Interviewer: The target is a head decoration protein from Hyphomicrobiales: MTTLNEGRHPGEAVMTEANGNRSRESLTIAAEQTIEANTILAKRAVAADVVATPSAAVGNTASAGTVAMGTPPVTSKVKDGRYKGIAVTATTVSWEDPDGKEIGVSTHGTEFSKGGVKFTITAGGSANVAGDEFYIDVAADAEDFEHIAYAVADGLPIGGIAIYPATTGASETAKIAAIVRDAEVNGHCIAWPAGITAAQKADATQELAAIGIIVRN

The starting design is a 93-residue minibinder: SRRGEFLRLGDLLDLSPEEFEDHLREALPDEEDDLTPEELAIAVLIIMRKAARASPRRQRYFEIFLAYVREHGAENFDMEAFLRELRERIRRQ

A model of the two together, with the target as the first chain:
Amino acid sequence: MTTLNEGRHPGEAVMTEANGNRSRESLTIAAEQTIEANTILAKRAVAADVVATPSAAVGNTASAGTVAMGTPPVTSKVKDGRYKGIAVTATTVSWEDPDGKEIGVSTHGTEFSKGGVKFTITAGGSANVAGDEFYIDVAADAEDFEHIAYAVADGLPIGGIAIYPATTGASETAKIAAIVRDAEVNGHCIAWPAGITAAQKADATQELAAIGIIVRN
Amino acid sequence: SRRGEFLRLGDLLDLSPEEFEDHLREALPDEEDDLTPEELAIAVLIIMRKAARASPRRQRYFEIFLAYVREHGAENFDMEAFLRELRERIRRQ
């Protein structure tokens, strides 16, 4: 006798939602994903579509270091806005992200990859001096986000709850309907990440509430 | 109030050089004596850069720090000599 298994049903977690399906959007699922129905989705910028523009302060030492962006120039942890570096020595620069968080010290000639940006400062004919400033301006298109299964370790914001399952191959994306606002969902029907703790569920539930998705148990 | 409150806007306004010195030392890593001069200069830079956003007086302190590092080199950074120069320059305000 063959046993038949039935996976999660589309939308089974949804208890109530805004009139006219205003709670739903079509979300892009990233490549190489296997998403169950009712999975919490994390939102991330599509790195290939993020523009990172390096520059230096006008008053900097002439012919000194130049920021050259890496390939790729950003990672999934990148923040929209201005990263700011200030030289401490001839070859070291202390960096803050757009929120003013210290993310590390770069050394000229050595690739720096922290805080969501990847670059090397190429030394020039003159040494930098303390106080020279460098900038990396990051602009992400608001419509260039993709989604993956939520995992606490990724540190990505929650973007919604998948209504439908999706499986994507290499270099393939998909669009699926998801709950993104103004809904109540049954927490027992959510496909929670494997290994999530009770404290982590509570944090994710608060994050869902902040975007307008109330989890009921 | 301790390290987290040093950079609060109200706590940083109009501190004398002597008061600023005490708060700067409290904000440094607990193991500051194990830092090389260059590492110490970087730590001080990080702290003073954030403090500089709080007021024009803090910005001037940071500018004096940068001038000191340019003149002496970060590899020769001497905290006591820097603080003495800071006090001297500000006494003329």
């Amino acid at each position: 006798m063959t046993t038949l298994n039935e996976g999660r049903h589309p939308g089974e977690a949804v208890m109530t939602e805004a009139n006219g399906n205003r709670s739903r959007e079509s979300l892009t699922i990233a490549a190489e994903q296997t998403i169950e129905a009712n999975t919490i989705l994390a939102k991330r910028a599509v790195a290939a579509d993020v523009v990172a523009t390096p520059s230096a302060a006008v008053g900097n030492t002439a012919s000194a270091g130049t920021v050259a962006m890496g390939t790729p120039p950003v990672t999934s942890k990148v923040k929209d806005g201005r990263y700011k570096g200030i030289a401490v020595t001839a070859t070291t620069v202390s960096w803050e992200d757009p929120d003013g968080k210290e993310i590390g010290v770069s050394t000229h000639g050595t690739e720096f990859s922290k805080g969501g940006v990847k670059f090397t400062i190429t030394a020039g004919g003159s040494a930098n001096v303390a106080g020279d400033e460098f900038y990396i301006d990051v602009a992400a298109d608001a419509e260039d986000f993709e989604h993956i299964a939520y995992a606490v370790a990724d540190g990505l914001p929650i973007g919604g709850i998948a209504i439908y399952p999706a499986t994507t191959g290499a270099s393939e994306t998909a669009k699926i309907a998801a709950i993104v606002r103004d809904a109540e969902v049954n927490g027992h029907c959510i496909a929670w990440p494997a290994g999530i703790t009770a404290a982590q569920k509570a944090d994710a539930t608060q994050e869902l509430a902040a975007i307008g998705i109330i989890v009921r148990n | 109030s301790r390290r987290g409150e040093f950079l609060r806007l109200g706590d940083l306004l109009d501190l004398s050089p002597e008061e600023f010195e005490d708060h700067l030392r409290e904000a440094l890593p607990d193991e500051e004596d194990d830092l090389t001069p260059e590492e110490l200069a970087i730590a001080v830079l990080i702290i003073m850069r954030k403090a500089a956003r709080a007021s024009p007086r803090r910005q001037r302190y940071f500018e004096i720090f940068l001038a000191y590092v340019r003149e002496h080199g970060a590899e020769n950074f001497d905290m006591e000599a820097f603080l003495r120069e800071l006090r001297e320059r500000i006494r003329r305000q």

How does it sit?

Designer: Every structure and outcome here is computed, with no binding measured. The binder's helix 3 lies across target strands carrying Ile86, Ser94 and Glu96, and reaches the neighbouring loop at Val88. Helix 4 rests on Ile86 and the target's Val129 to Gly131 stretch. Each step builds on the best design so far, the reference, and is compared with it.

Interviewer: Binder Arg49 hydrogen-bonds to the backbone of target Lys84 and Ser94, lies against Ile86 and salt-bridges Glu96. Arg70 touches target Val129 and hydrogen-bonds to Ala130's backbone. Would you expect R49S+R70I to destabilise the complex?

Designer: Yes, severely: the model finds no convincing placement. Neither replacement has arginine's reach or charge, which probably matters, though their effects can't be separated.

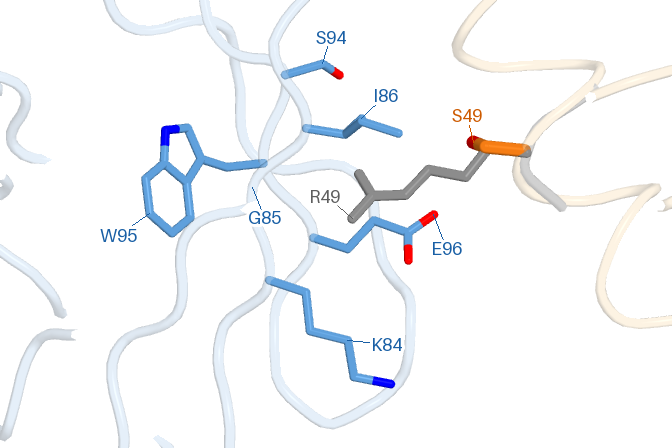
R49S overlaid on the reference pose near target Lys84, Ser94 and Glu96, with the old side chain gray, the new orange and the target blue. These views use one predicted model apiece and draw its polar contacts as dashes; a bond that most other predictions lack is treated as absent in the text.

Interviewer: Binder Val69, like Arg70, touches target Ala130. Which way would V69I+R70M move predicted binding?

Designer: Sharply downward, with no reliable pose predicted. Methionine cannot donate arginine's side-chain hydrogen bond, and isoleucine may crowd the loop.

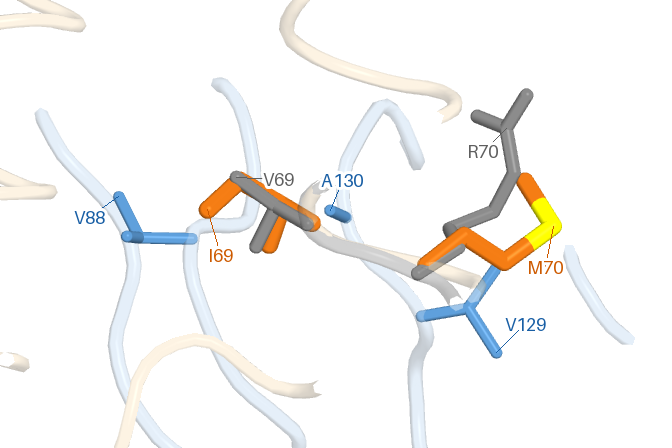
V69I+R70M beside target Val88, Val129 and Ala130.

Interviewer: Binder Leu45 touches target Val88, Arg53 pairs with Glu96, Arg70 holds Ala130, and Ser1 has no lasting contact. What happens in S1G+L45F+R53E+R70Q?

Designer: Predicted binding plummets, and the docking becomes uncertain. Placing glutamate opposite target Glu96 is one plausible cause, losing Arg70 another.

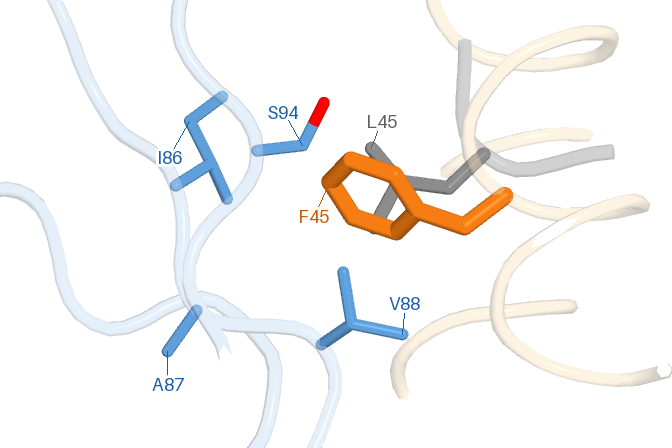
L45F near target Ile86, Val88 and Ser94.

Interviewer: Should I expect R49H+R53Q+L66Q+R70Y to leave binding intact? It replaces those three arginines, plus Leu66, which rests on target Ala130 and Gly131.

Designer: Expect a change much for the worse, with no dependable pose. Target Glu96 loses both its arginine partners and a hydrophobic contact turns polar, so several losses may add up.

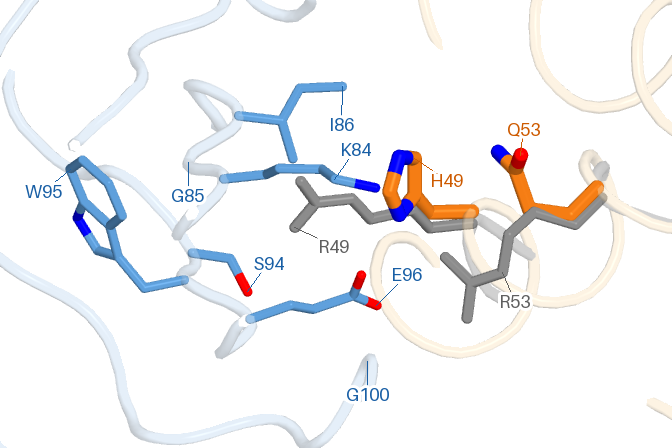
R49H+R53Q overlaid on the reference pose near target Ser94, Glu96 and Gly100.

Interviewer: Binder Leu45 meets target Val88 and Ile46 meets Glu102, while Arg58 and Arg84 have no regular partner. How would L45F+I46R+R58K+R84A change the interaction?

Designer: It is predicted to weaken it greatly. Yet Phe45 touches target Ile86, Val88 and Ser94, Arg46 still meets Glu102, and binder Ala74 gains Thr89. The contacts don't explain the drop.

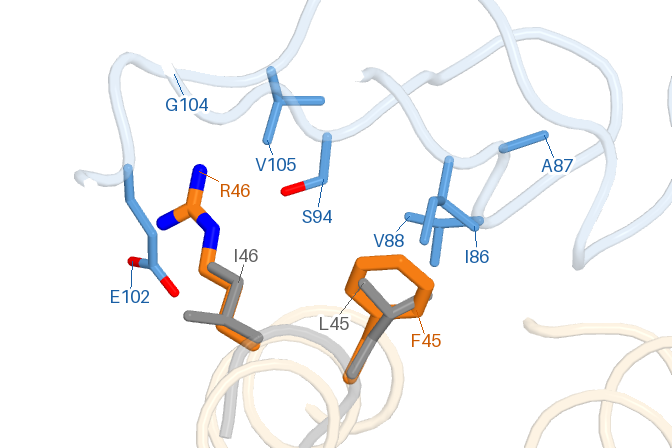
L45F+I46R with target Ile86, Val88, Ser94 and Glu102.

Interviewer: Would L45H alone, at that contact with target Val88, make predicted binding weaker or stronger?

Designer: Stronger, the model predicts, and it becomes the reference. His45 spans target Ile86 and Val88, binder Leu66 gains Ile86, and Ala74 gains Thr89. A compact, partly polar ring may suit this spot, where hydrophobic side chains lie near Ser94.

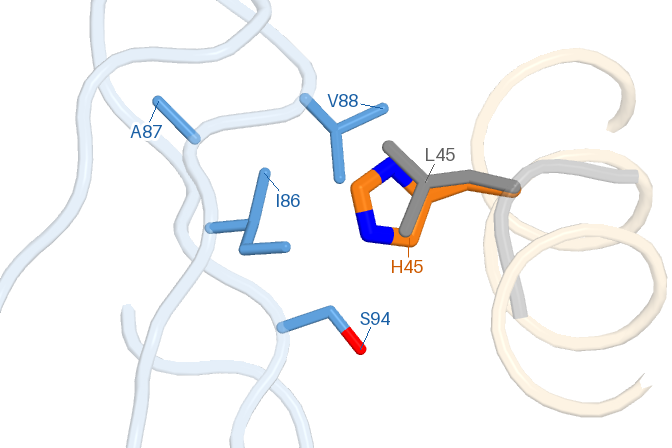
L45H beside target Ile86, Val88 and Ser94.

Interviewer: Binder Ala74 now touches target Thr89, and Arg70 still holds Val129 and Ala130. Would R70Y+A74F destabilise the complex?

Designer: Yes, probably badly; no trustworthy pose emerges. Two bulky rings may not fit against these loops, and arginine's backbone bond goes too.

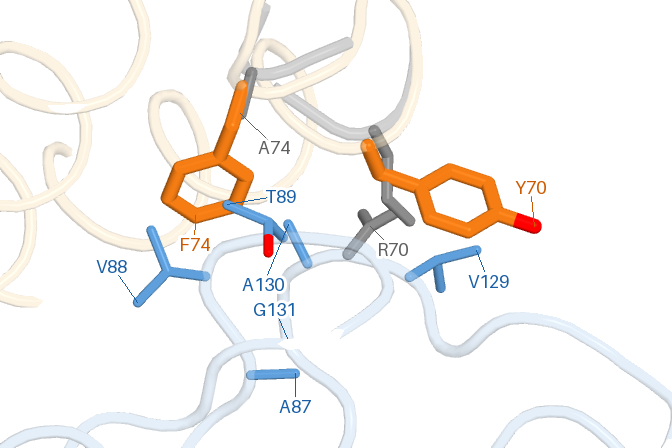
R70Y+A74F overlaid on the reference pose near target Thr89, Val129 and Ala130.

Interviewer: Binder Lys50 only grazes target Glu96, which Arg49 salt-bridges. In what direction would R49Y+K50R move binding?

Designer: Far downward in the prediction, with the placement unresolved. An arginine one position along apparently cannot stand in for Arg49.

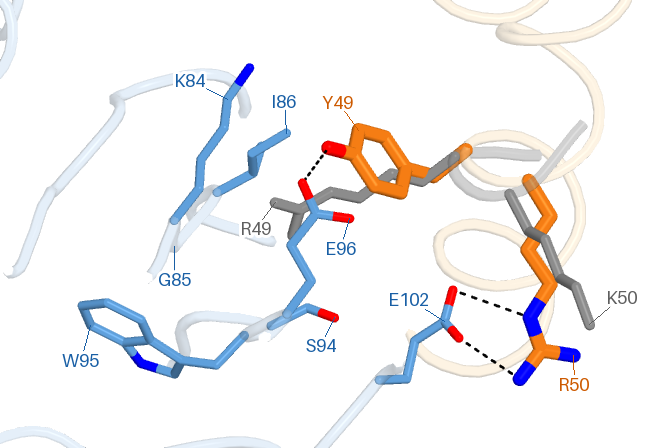
R49Y+K50R near target Lys84, Ser94, Glu96 and Glu102.

Interviewer: Binder Glu38 touches target Thr89, Ile42 touches Val88, Arg49 holds the strands, and Leu66 covers Ile86, Ala130 and Gly131. What happens with E38D+I42M+R49H+L66F?

Designer: Modelled binding falls steeply, leaving no credible pose. I suspect histidine is too short for Arg49's bonds, but this step doesn't isolate it.

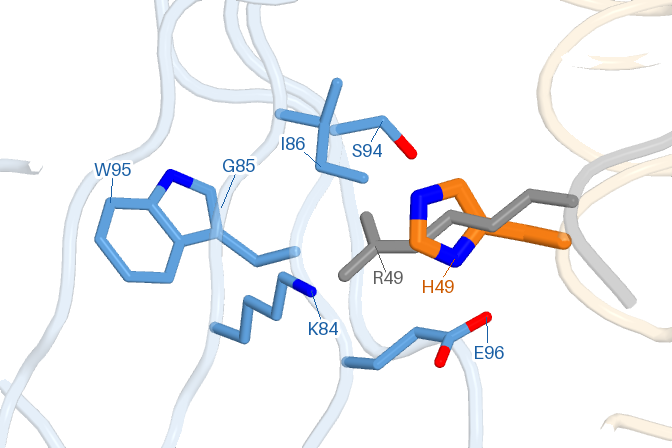
R49H overlaid on the reference pose near target Lys84, Ser94 and Glu96.

Interviewer: Binder His45 spans target Ile86 and Val88; Asp30, Ile47 and Tyr61 make no steady contact. Should I expect D30E+H45L+I47F+Y61R to leave binding intact?

Designer: It likely changes it for the worse, and His45 stays. Leu45 touches the same pair, but binder Ala74 loses Thr89, and Arg53 loses the reference's packing and backbone bond at target Gly100. That fits histidine seating the helix better, although the other edits could contribute.

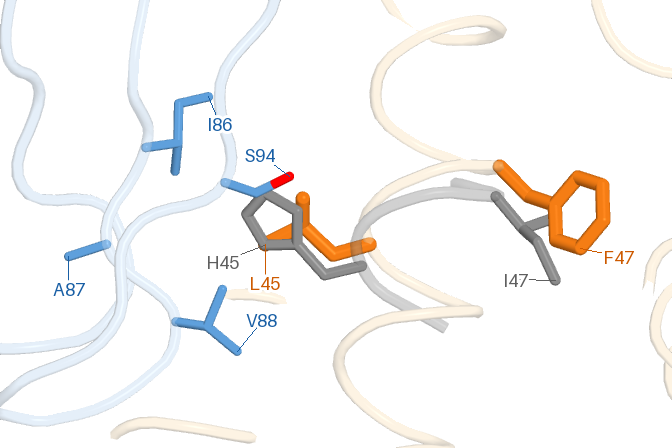
H45L+I47F with target Ile86, Val88 and Ser94.

Interviewer: How would L66E change the interaction, where leucine covers target Ile86, Ala130 and Gly131?

Designer: It would weaken it drastically, according to the model, which cannot settle on a pose. This patch is nonpolar, so a carboxylate would presumably shed water without finding a compensating charge.

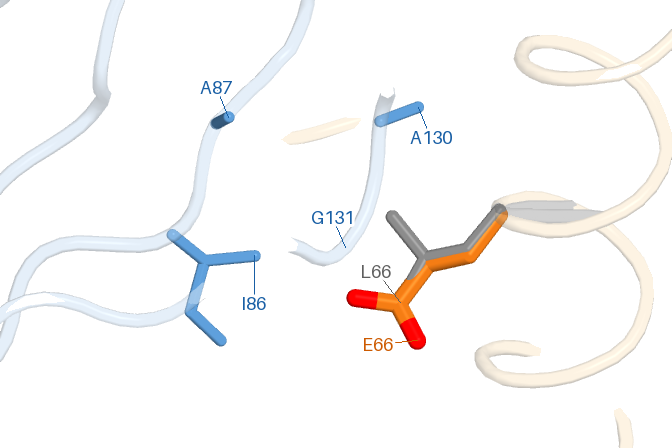
L66E overlaid on the reference pose near target Ile86, Ala130 and Gly131.

Interviewer: Binder Ala41 skims target Val88 and Ile42 leans on it. Would A41M+I42Y+R49N+L66F, which also replaces the strand-binding arginine and that leucine, be predicted to bind more weakly or more strongly?

Designer: Much more weakly, by prediction, without a believable pose. Asparagine cannot form the salt bridge to target Glu96, and three larger side chains may add crowding.

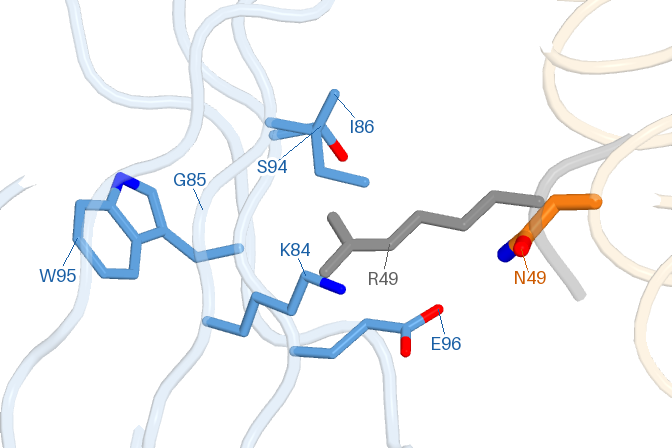
R49N overlaid on the reference pose near target Lys84, Ser94 and Glu96.

Interviewer: Would A41S+I42N, at those same two positions beside target Val88, destabilise the complex?

Designer: Yes, it is likely less stable. Ser41 and Asn42 merely brush Val88, the latter also Ser94 and Val105. Binder Glu26 gains target Glu102, but Leu66 loses Ile86 and Arg53 its bond to Gly100. Polar side chains probably cover valine poorly.

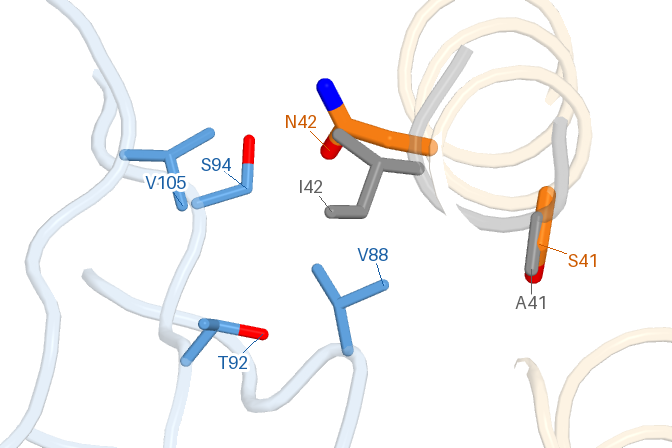
A41S+I42N near target Val88, Ser94 and Val105.

Interviewer: Which way would R49F alone move binding, given arginine's contacts with target Lys84, Ile86, Ser94 and Glu96?

Designer: Steeply downward, by prediction, and no clear pose remains. Phenylalanine could cover Ile86 but offers neither side-chain hydrogen bonds nor charge. With the position isolated, the inference that arginine anchors the interface is firmer.

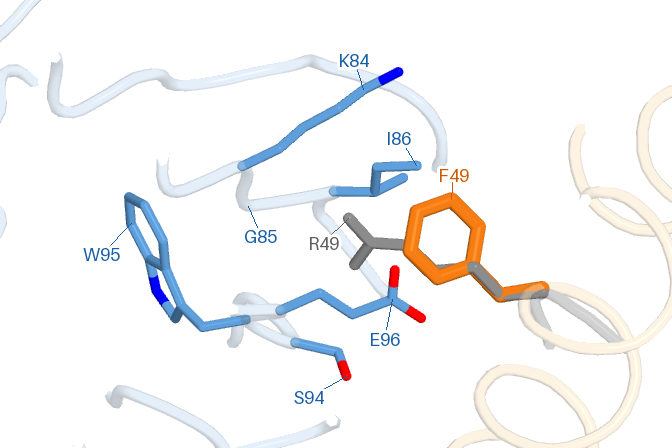
R49F overlaid on the reference pose near target Lys84, Ile86, Ser94 and Glu96.

Interviewer: Binder Asp14, Glu31 and Arg57 have no stable target contacts, while Leu66 covers Ile86, Ala130 and Gly131. What happens in D14G+E31D+R57K+L66F?

Designer: Predicted binding goes up, and all four edits enter the reference. Phe66 covers the same patch. Binder Glu26 gains a backbone bond to target Glu102, while Phe62 leaves Ile86 and Arg53 stops resting on Gly100. A flat ring may suit alanine and glycine, though the credit is shared. The earlier variants carrying Phe66 both lacked Arg49, which may explain their fate.

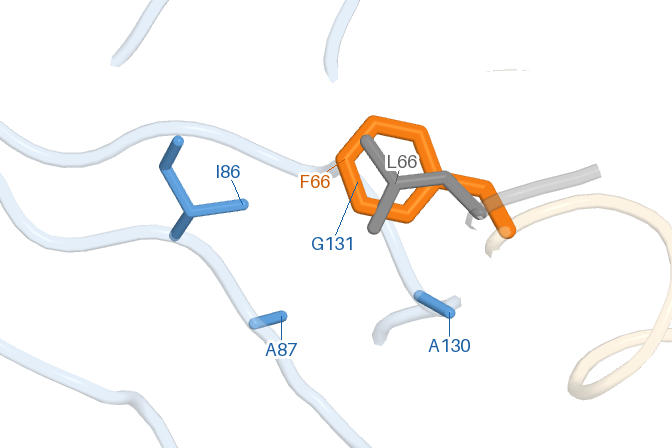
L66F with target Ile86, Ala130 and Gly131.

Interviewer: Binder Leu7 has no consistent target contact, and Ala41 hardly reaches Val88. Should I expect L7R+A41L to leave binding intact?

Designer: Expect a change for the better; this is the new reference. Leu41 now sits against target Val88, while binder Ile42 leaves it and Glu38 leaves Thr89. The longer hydrophobic side chain plausibly closes a gap, though an indirect effect of Arg7 remains possible.

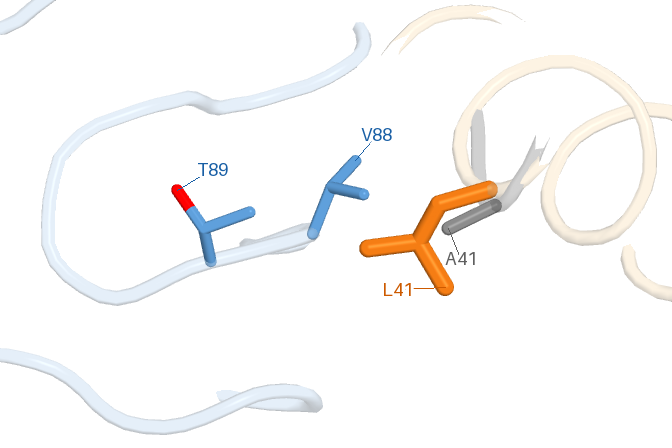
A41L beside target Val88 and Thr89.

Interviewer: Binder His45 and Phe66 both touch target Ile86, with His45 also on Val88 and Phe66 on Ala130 and Gly131. How would H45T+F66I change the interaction?

Designer: It is expected to weaken it a great deal. Thr45 keeps only Val88 and Ile66 only Gly131, although binder Glu38 regains Thr89. These smaller, branched side chains seem unable to reach Ile86.

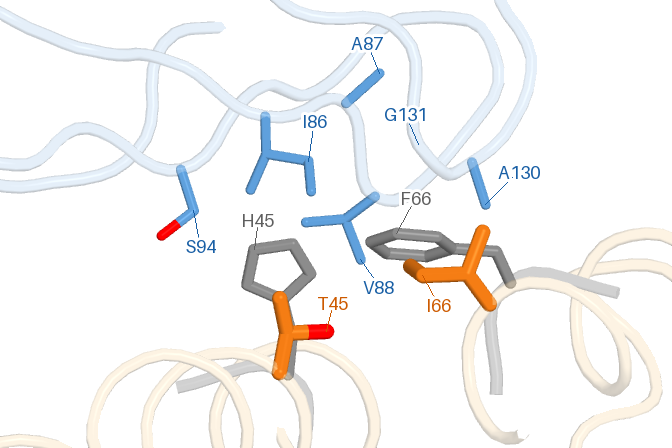
H45T+F66I near target Ile86, Val88, Ala130 and Gly131.

Interviewer: Binder Ile46 touches target Glu102, Arg49 pairs with Glu96, and Phe66 and Arg70 share Ala130. Would I46V+R49E+F66W+R70Q make predicted binding weaker or stronger?

Designer: Far weaker, the model predicts, with no assured placement. Glu49 would face a like charge at target Glu96. With so much changed, we learn little about tryptophan itself.

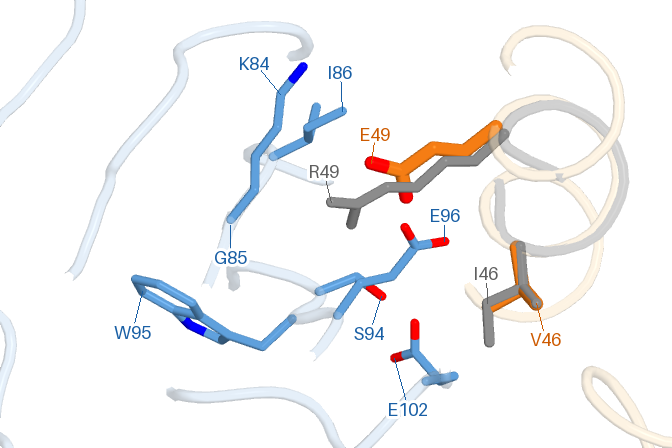
I46V+R49E overlaid on the reference pose near target Ser94, Glu96 and Glu102.

Interviewer: Which design comes out best overall?

Designer: The one carrying L7R+D14G+E31D+A41L+L45H+R57K+L66F. It is predicted to bind far better than the start, with a confidently modelled interface. Its sequence is: SRRGEFRRLGDLLGLSPEEFEDHLREALPDDEDDLTPEELLIAVHIIMRKAARASPKRQRYFEIFFAYVREHGAENFDMEAFLRELRERIRRQ

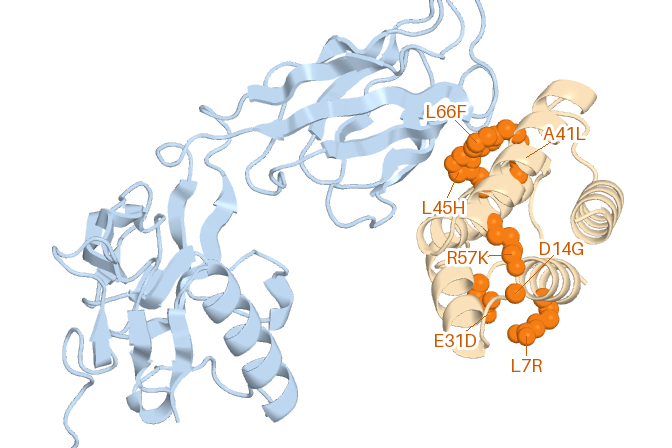
The whole final complex, with the target pale blue, the binder pale orange and side chains differing from the start as orange spheres.

Interviewer: What does this target want from a binder?

Designer: The predictions favor arginine at binder position 49, bonding to the backbone of target Lys84 and Ser94 and pairing with Glu96 alongside Arg53. They also favor keeping Arg70 on Ala130's backbone. Every variant lacking one of these arginines loses its pose, though only Arg49 is replaced alone.

Around them, the model prefers close packing: leucine at 41 on target Val88, histidine at 45 across Ile86 and Val88, and a large hydrophobic residue at 66, phenylalanine in the best design, over Ile86, Ala130 and Gly131. Binder Ile42 on Val105, Glu26 and Ile46 on Glu102, Val69 on Ala130 and Ala74 on Thr89 complete the surface.

The predictions argue against acids at 66 or facing target Glu96, small polar residues at 41 and 42 together, and shrinking 45 and 66 together. Extra contacts alone don't guarantee better predicted binding.